Side-chain substitutions in a nanobody directed at NLRP2

The target is NACHT, LRR and PYD domains-containing protein 2 (NLRP2): RTHRFRLAFFLWLISRLWNCDITSDGCCSLAKLLQEKSSLSCLDLGLNHIGVTGVKVLCEALSKPLCNLRCLWLWGCSIPPFSCEDLCSALSCNQSLLTLDLGQNPLGSSGVKMLFKTLTRPGTLQTLRLKIDDFNDELHKLLEEIEENNPQLIIDTEKHDPWKKRPSSHDFMI

The starting nanobody, numbered sequentially rather than by an antibody scheme, is: DVQLQESGGGLVQAGGSLRLSCAASGSILDLLYLGWWRQAPGKEREFVARIKNGGHVFLADSVKGRFTISIDSAENTLALQMNRLKPEDTAVYYCFAYIGIIYWGQGTQVTVSS

Computed backbone of the complex, before any changes:
């Protein structure tokens, strides 16, 4: 089910699409809007099954020079480890994104390692949330290097997960 | 929602010191990360300093050795001690707090004259 026409009208006024049955087709429509110098600053796609293709098209849009998106929430979107390749490519190119929420996604050790290696270079990101199931010594060393090279970057590994939760759905609804 | 209010800004001569404070609604110890950004006229916001709950401190290279960030739990405030101030430090200083998303204060002006 696609909300393409509703999303275009909606994007001018609000950016919250949390748990809206958004699929990869919806992500294609969103990606086109992001590439076209949209006034949209924040996009919450939490709890949508956007698929590998959905992640890919959003990352391609983030890589475009006209993309002005500041915040992207992909919390609980069932993002698999290899989609981190697309995320890393986007993060290497994008200069607008300040917040990326990848919490409660099965990124795996390989996905997290790819992201951390990419983030060792200085960038503009200010917050990253992700779930780390196995926080091994290699990841700890990479995190130290990221924080040294990106002192502005907060990496929230959800280690306070029982007490730190995503804001309630009404905090994201208009 | 977290509400943040900065204080302690003002005019100071180069080489001088200022101490900024940021009061938070609720307990400051319940906040995950706290810090300061600044914005000079005609420039984008620039990271200054942050502190993790637990005390680990991160400073921008431009302020290392001159600025100190700390939490005063008795006063329920975040502090930024700024020493050996330079004209380049002139900016509006914003307090921030992170607990899943970032909350900003309204800013306090710091002006460093030559």

All structures and effects on binding are computed, and none has been tested by experiment.

Design 1 introduces p.Tyr33Phe, p.Phe58Gly, p.Tyr98Gln and p.Ile99Leu, and is predicted to bind far more loosely than the reference, initially the starting nanobody. No reliable pose emerges. In the reference, binder Tyr33 (CDR1) and Tyr98 (CDR3) both rest against target Ile154, while Tyr98 also packs on target Thr127 and hydrogen-bonds to target Asp156. Glutamine lacks that broad ring, but four simultaneous substitutions obscure the cause.

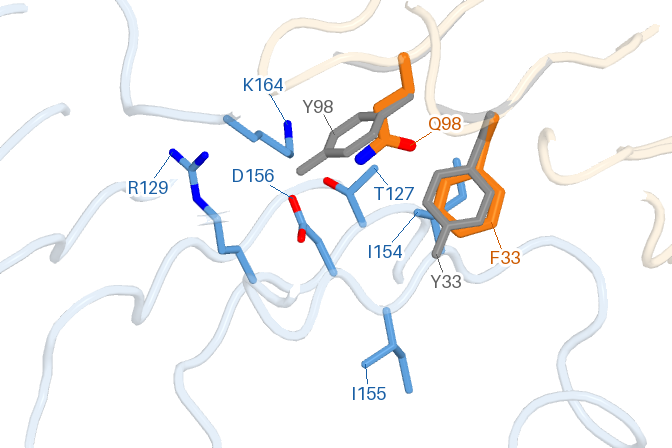
Close-up of p.Tyr98Gln and p.Tyr33Phe on the reference pose near target Thr127, Ile154 and Asp156, with old side chains gray, new ones orange and target residues blue. In every panel, a dashed line is a polar contact in that particular model; the discussion ignores those that don't recur across predictions.

With p.Leu32Glu and p.Tyr98Phe, design 2 is predicted to grip the target far worse, and its placement is uncertain. Phenylalanine keeps the ring but cannot hydrogen-bond to target Asp156. Glutamate puts a negative charge where binder Leu32 grazes that same aspartate, so either substitution could be responsible.

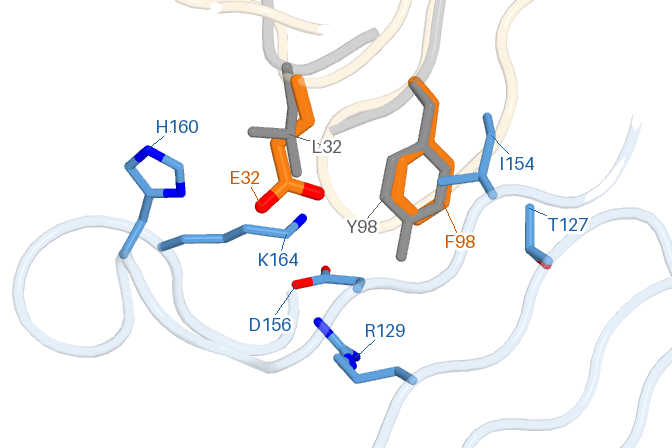
p.Tyr98Phe and p.Leu32Glu on the reference pose near target Ile154 and Asp156.

Design 3 carries p.Tyr33Phe and p.Phe58Ser, and its modeled interface is likely better than that of the reference. Binder Phe33 still packs on target Ile154, although the hydrogen bond to the target Ile155 backbone disappears. In CDR2, Ser58 keeps contact with target Pro151 but not Glu147. The pose shifts: binder Arg50 loses its bond to the Pro151 backbone, and binder His56 gains one to Glu147, perhaps helped by the removal of a bulky neighbor. Design 3 becomes the reference.

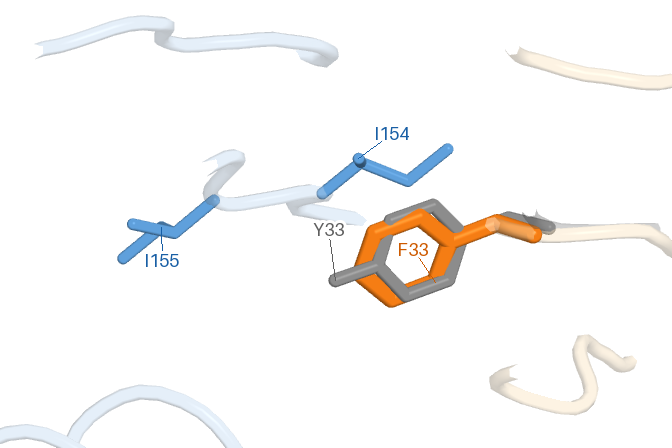
p.Tyr33Phe beside target Ile154 and Ile155.

With p.Phe33Gly and p.Tyr98Pro, design 4 is expected to hold the target far less firmly. It has no dependable pose. Two rings that cover target Ile154 vanish together, and proline also constrains the CDR3 backbone.

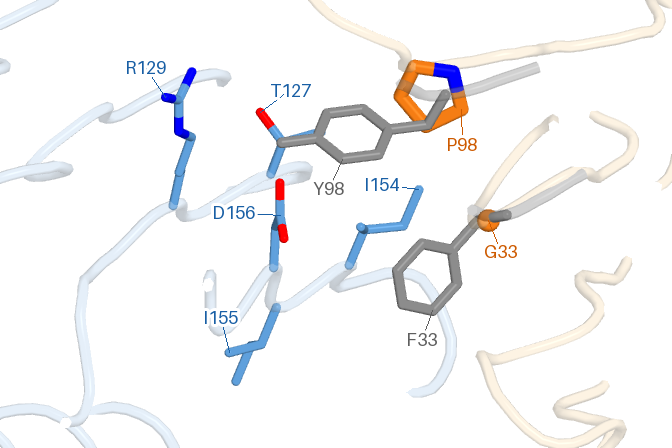
p.Tyr98Pro and p.Phe33Gly on the reference pose near target Ile154 and Asp156.

Design 5 combines p.Phe33Tyr, p.Phe96His, p.Tyr98Ser and p.Ile101Pro, and its estimated affinity is much lower than that of the reference. The model cannot place it reliably. Tyr33 is compatible with the starting pose, so suspicion falls on CDR3, where Phe96 and Tyr98 normally pack on target Ile154 and Ile101 on target Pro167.

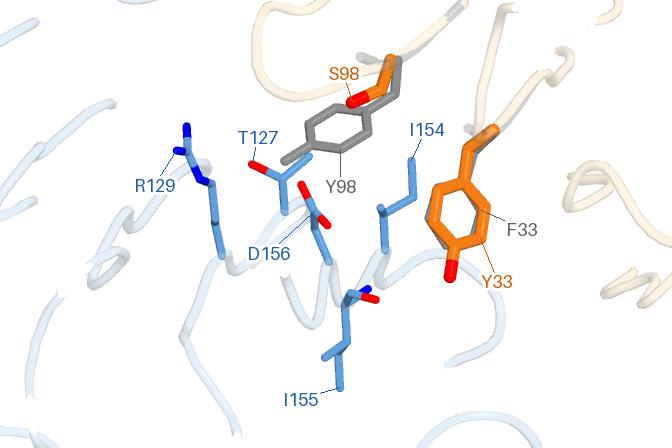
p.Tyr98Ser and p.Phe33Tyr on the reference pose near target Thr127, Ile154 and Asp156.

Design 6, with p.Leu32Phe, p.Ile99Pro and p.Ile101Ala, is predicted to bind more loosely than the reference. Binder Phe32 makes no lasting contact, Pro99 gives up packing on target Lys165, and the short Ala101 leaves target Pro167. In the shifted pose, the binder Gly100 backbone bonds to target Arg129. This apparently fails to offset the losses, which include binder His56 with target Glu147 and binder Ile102 with target Thr127.

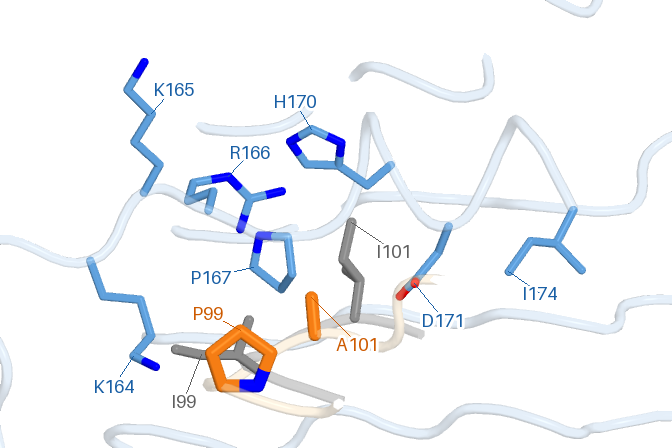
p.Ile101Ala and p.Ile99Pro near target Lys165, Pro167 and Asp171.

With p.Leu32Gln, p.Phe96Ser and p.Tyr98Trp, design 7 is predicted to grip far worse, and no convincing pose forms. Serine removes a ring from target Ile154. Tryptophan is aromatic, but its bulk and differently placed hydrogen-bond donor may not fit the site between target Thr127 and Asp156.

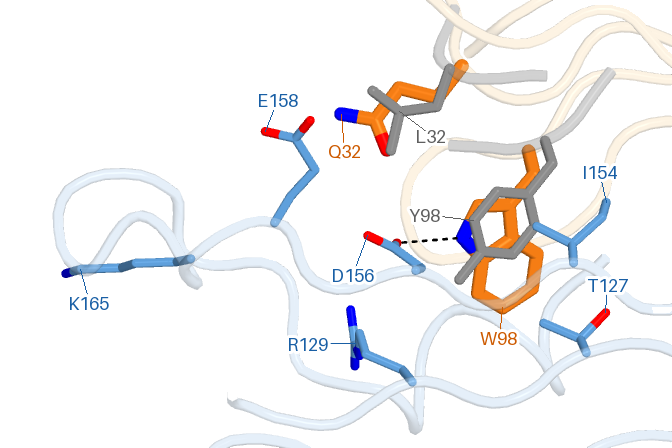
p.Tyr98Trp and p.Leu32Gln near target Thr127, Ile154 and Asp156.

For design 8, bearing p.Leu32Phe, p.Leu59Val, p.Phe96Ser and p.Ile99Val, the modeled interface is far worse than that of the reference. Binder Ser96 and Val99 lose the packing on target Ile154 and Lys165, respectively, and binder His56 again releases target Glu147. Residue 59 stays marginal. Binder Phe32 now meets target His160 and binder Arg50 regains the target Pro151 backbone, apparently without making up the difference.

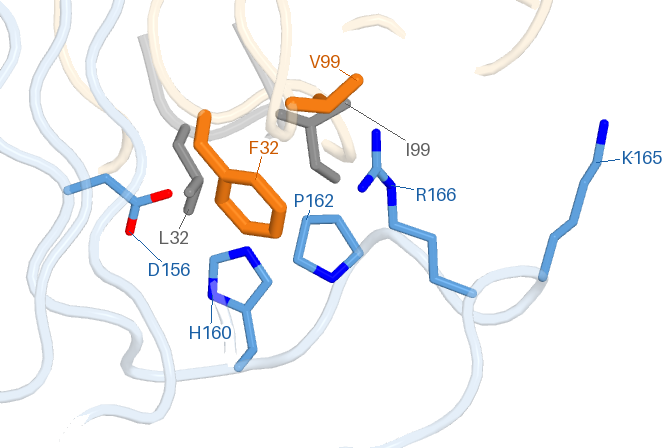
p.Leu32Phe and p.Ile99Val near target Asp156, His160 and Lys165.

With p.Leu32Met, p.Leu59Ile and p.Ile102Leu, design 9 is expected to hold the target about as firmly as the reference, which stays in place. Binder Met32 packs more fully on target Asp156, Ile59 still only brushes target Pro151, and Leu102 preserves contact with target Thr127. These hydrophobic exchanges add no polar partner, which may explain their neutrality.

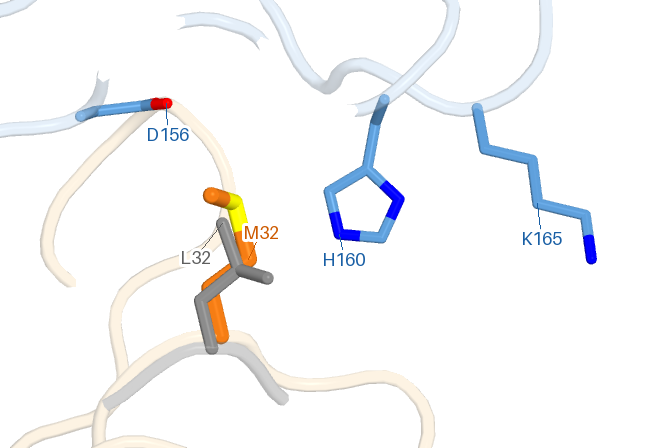
p.Leu32Met near target Asp156, His160 and Lys165.

Design 10 introduces p.Arg50Lys, p.His56Arg, p.Tyr98Ile and p.Gly100Arg, and its estimated affinity is much lower. Its pose is unresolved. In the reference, binder Arg50 bonds to the target Leu153 backbone and lies against target Ile154, an arrangement that lysine may not reproduce. Arg56 could in principle pair with target Glu147, but any benefit is hidden amid the other substitutions, including the loss of Tyr98.

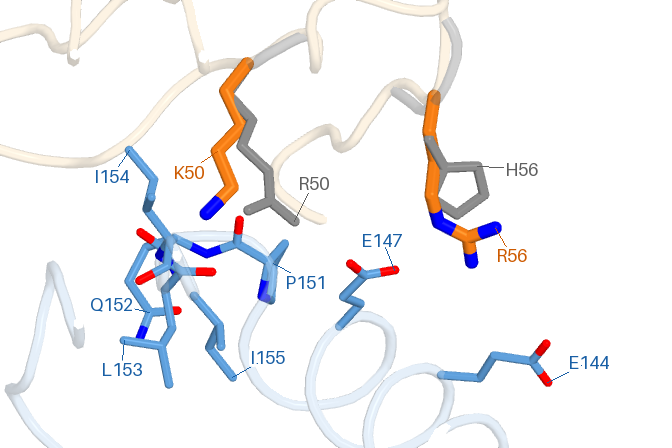
p.Arg50Lys and p.His56Arg on the reference pose near target Glu147, Leu153 and Ile154.

Design 11, with p.Lys52His, p.Tyr98Lys and p.Ile101Lys, is expected to bind far more loosely and has no trustworthy pose. Binder Lys52 lacks a steady partner in this reference. The likelier costs lie in CDR3, where flexible, charged lysines replace side chains that pack on target Ile154 and Pro167.

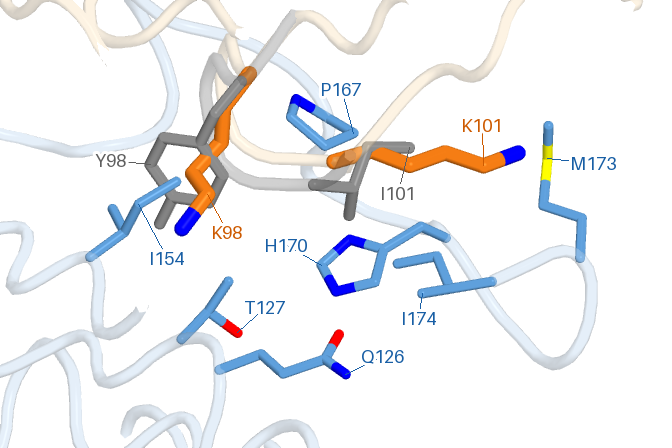
p.Tyr98Lys and p.Ile101Lys on the reference pose near target Thr127, Ile154 and Pro167.

With p.Leu32Met, p.Arg50Phe, p.His56Asn and p.Leu59Phe, design 12 is predicted to grip far worse. It cannot be placed reliably even though Tyr98 remains. Met32 is tolerated in design 9, which points toward CDR2: a phenylalanine side chain cannot bond to the target Leu153 backbone, and asparagine may not reach target Glu147 as histidine does.

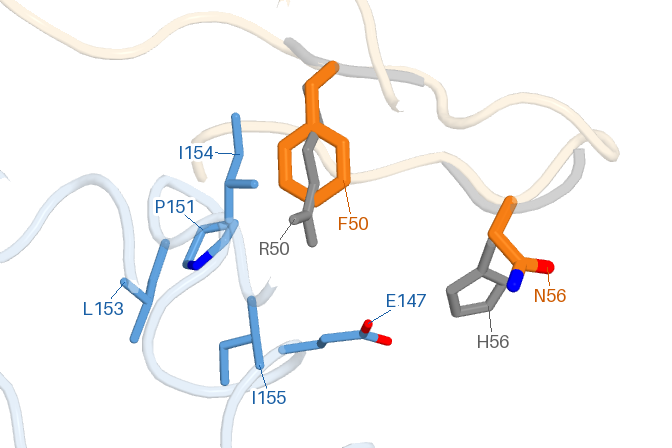
p.Arg50Phe and p.His56Asn on the reference pose near target Glu147, Leu153 and Ile154.

Design 13 carries p.Leu32Gln, p.His56Lys, p.Ile99Gln and p.Ile102Trp, and its modeled interface is likely better than that of the reference. As the pose shifts, binder Lys56 turns the hydrogen bond with target Glu147 into a salt bridge. Binder Trp102 hydrogen-bonds to target Thr127, where isoleucine only packed, and its broad ring reaches target Ile154. These gains plausibly outweigh the departure of residue 99 from target Lys165, while Gln32 remains peripheral. Design 13 becomes the reference.

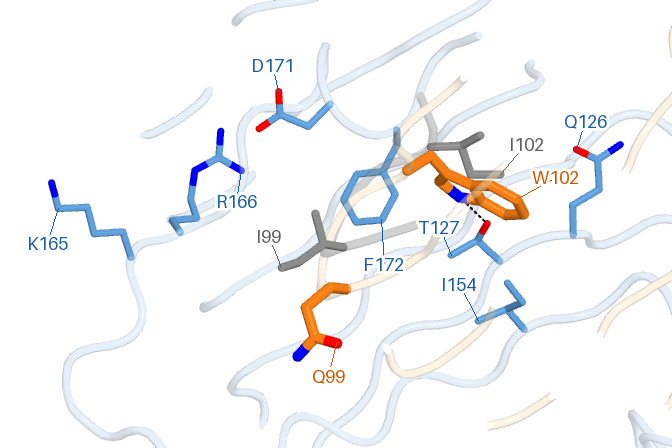
p.Ile102Trp and p.Ile99Gln near target Thr127, Ile154 and Lys165.

With p.Gln32Arg, p.Leu34Val and p.Gly55Ile, design 14 is expected to hold the target more firmly. Binder Arg32 forms a salt bridge with target Asp156, which glutamine merely skims. This is the most visible explanation, although indirect effects of the noncontacting Val34 and Ile55 cannot be excluded. Binder Arg50 takes over packing on target Pro151 from Ser58, and binder Phe96 leaves target Ile154. Design 14 becomes the reference.

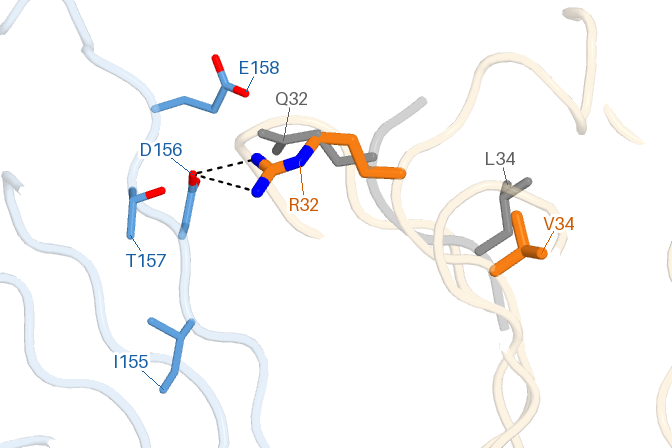
p.Gln32Arg and p.Leu34Val near target Ile155, Asp156 and Thr157.

Design 15 combines p.Tyr98Arg and p.Gly100Leu, and its estimated affinity is much lower, with no credible pose. In the reference, binder Tyr98 hydrogen-bonds to both target Asp156 and Arg129, and the Gly100 backbone also bonds to Arg129. An arginine at 98 might attract the aspartate but repel the target's arginine, while leucine may restrict the loop.

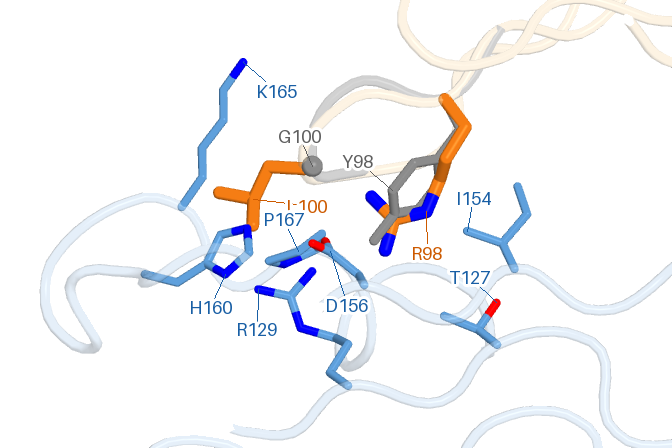
p.Tyr98Arg and p.Gly100Leu on the reference pose near target Arg129, Ile154 and Asp156.

Design 16, with p.Arg50Asn and p.Gly100Lys, is predicted to bind far more loosely. Binder Lys100 preserves the backbone bond to target Arg129, though it adds a like charge nearby. The shorter Asn50 bonds to the target Pro151 backbone but loses the packing there and the bond to target Leu153. The pose shifts, breaking the salt bridge from binder Lys52 to target Glu147, and renewed packing by binder Ser58 and Phe96 apparently does not compensate.

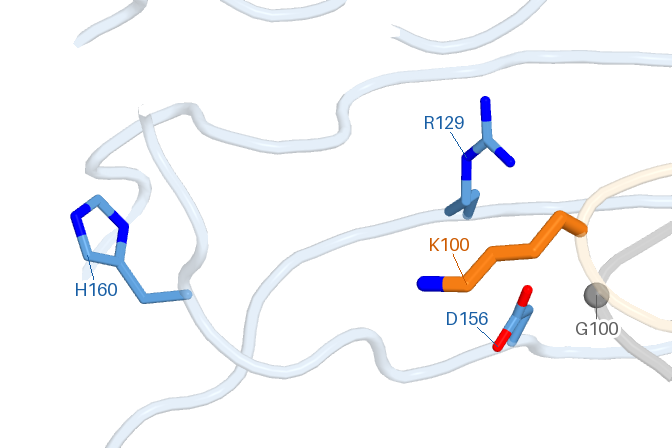
p.Gly100Lys near target Arg129, Asp156 and His160.

The best design overall is design 14, which has a confidently modeled interface and is predicted to bind far better than the starting nanobody: DVQLQESGGGLVQAGGSLRLSCAASGSILDLRFVGWWRQAPGKEREFVARIKNGIKVSLADSVKGRFTISIDSAENTLALQMNRLKPEDTAVYYCFAYQGIWYWGQGTQVTVSS

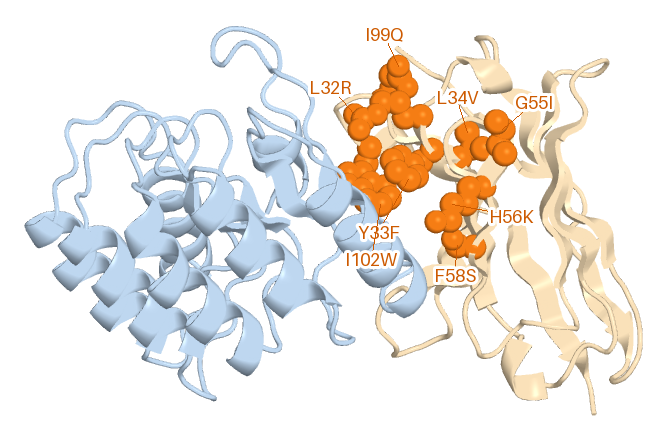
The final complex, with the target pale blue, the binder pale orange and side chains that differ from the start as orange spheres.

Against this target, the predictions favor aromatic cover for the strand residue Ile154, supplied by binder Phe33, Tyr98 and Trp102. The latter two also offer hydrogen bonds, Tyr98 to target Arg129 and Asp156 and Trp102 to target Thr127. Positive side chains suit the nearby acids: binder Arg32 faces target Asp156, and binder Lys52 and Lys56 face Glu147 on the target's helix. Binder Arg50 has the reach to bond to the backbones of both target Pro151 and Leu153.

Around this center, binder Ile101 packs on target Pro167. In the binder framework, Trp37 and Phe47 cover target Gln126, Pro151 and Gln152 between them, and Glu44 pairs with target Arg70, although these three binder positions are never varied.

The predictions argue most strongly against replacing Tyr98 or Arg50, and also against shrinking Phe96 or Ile101 or placing an acid at position 32. Because every design changes several residues, these cautions rest on patterns and chemistry rather than on isolated substitutions.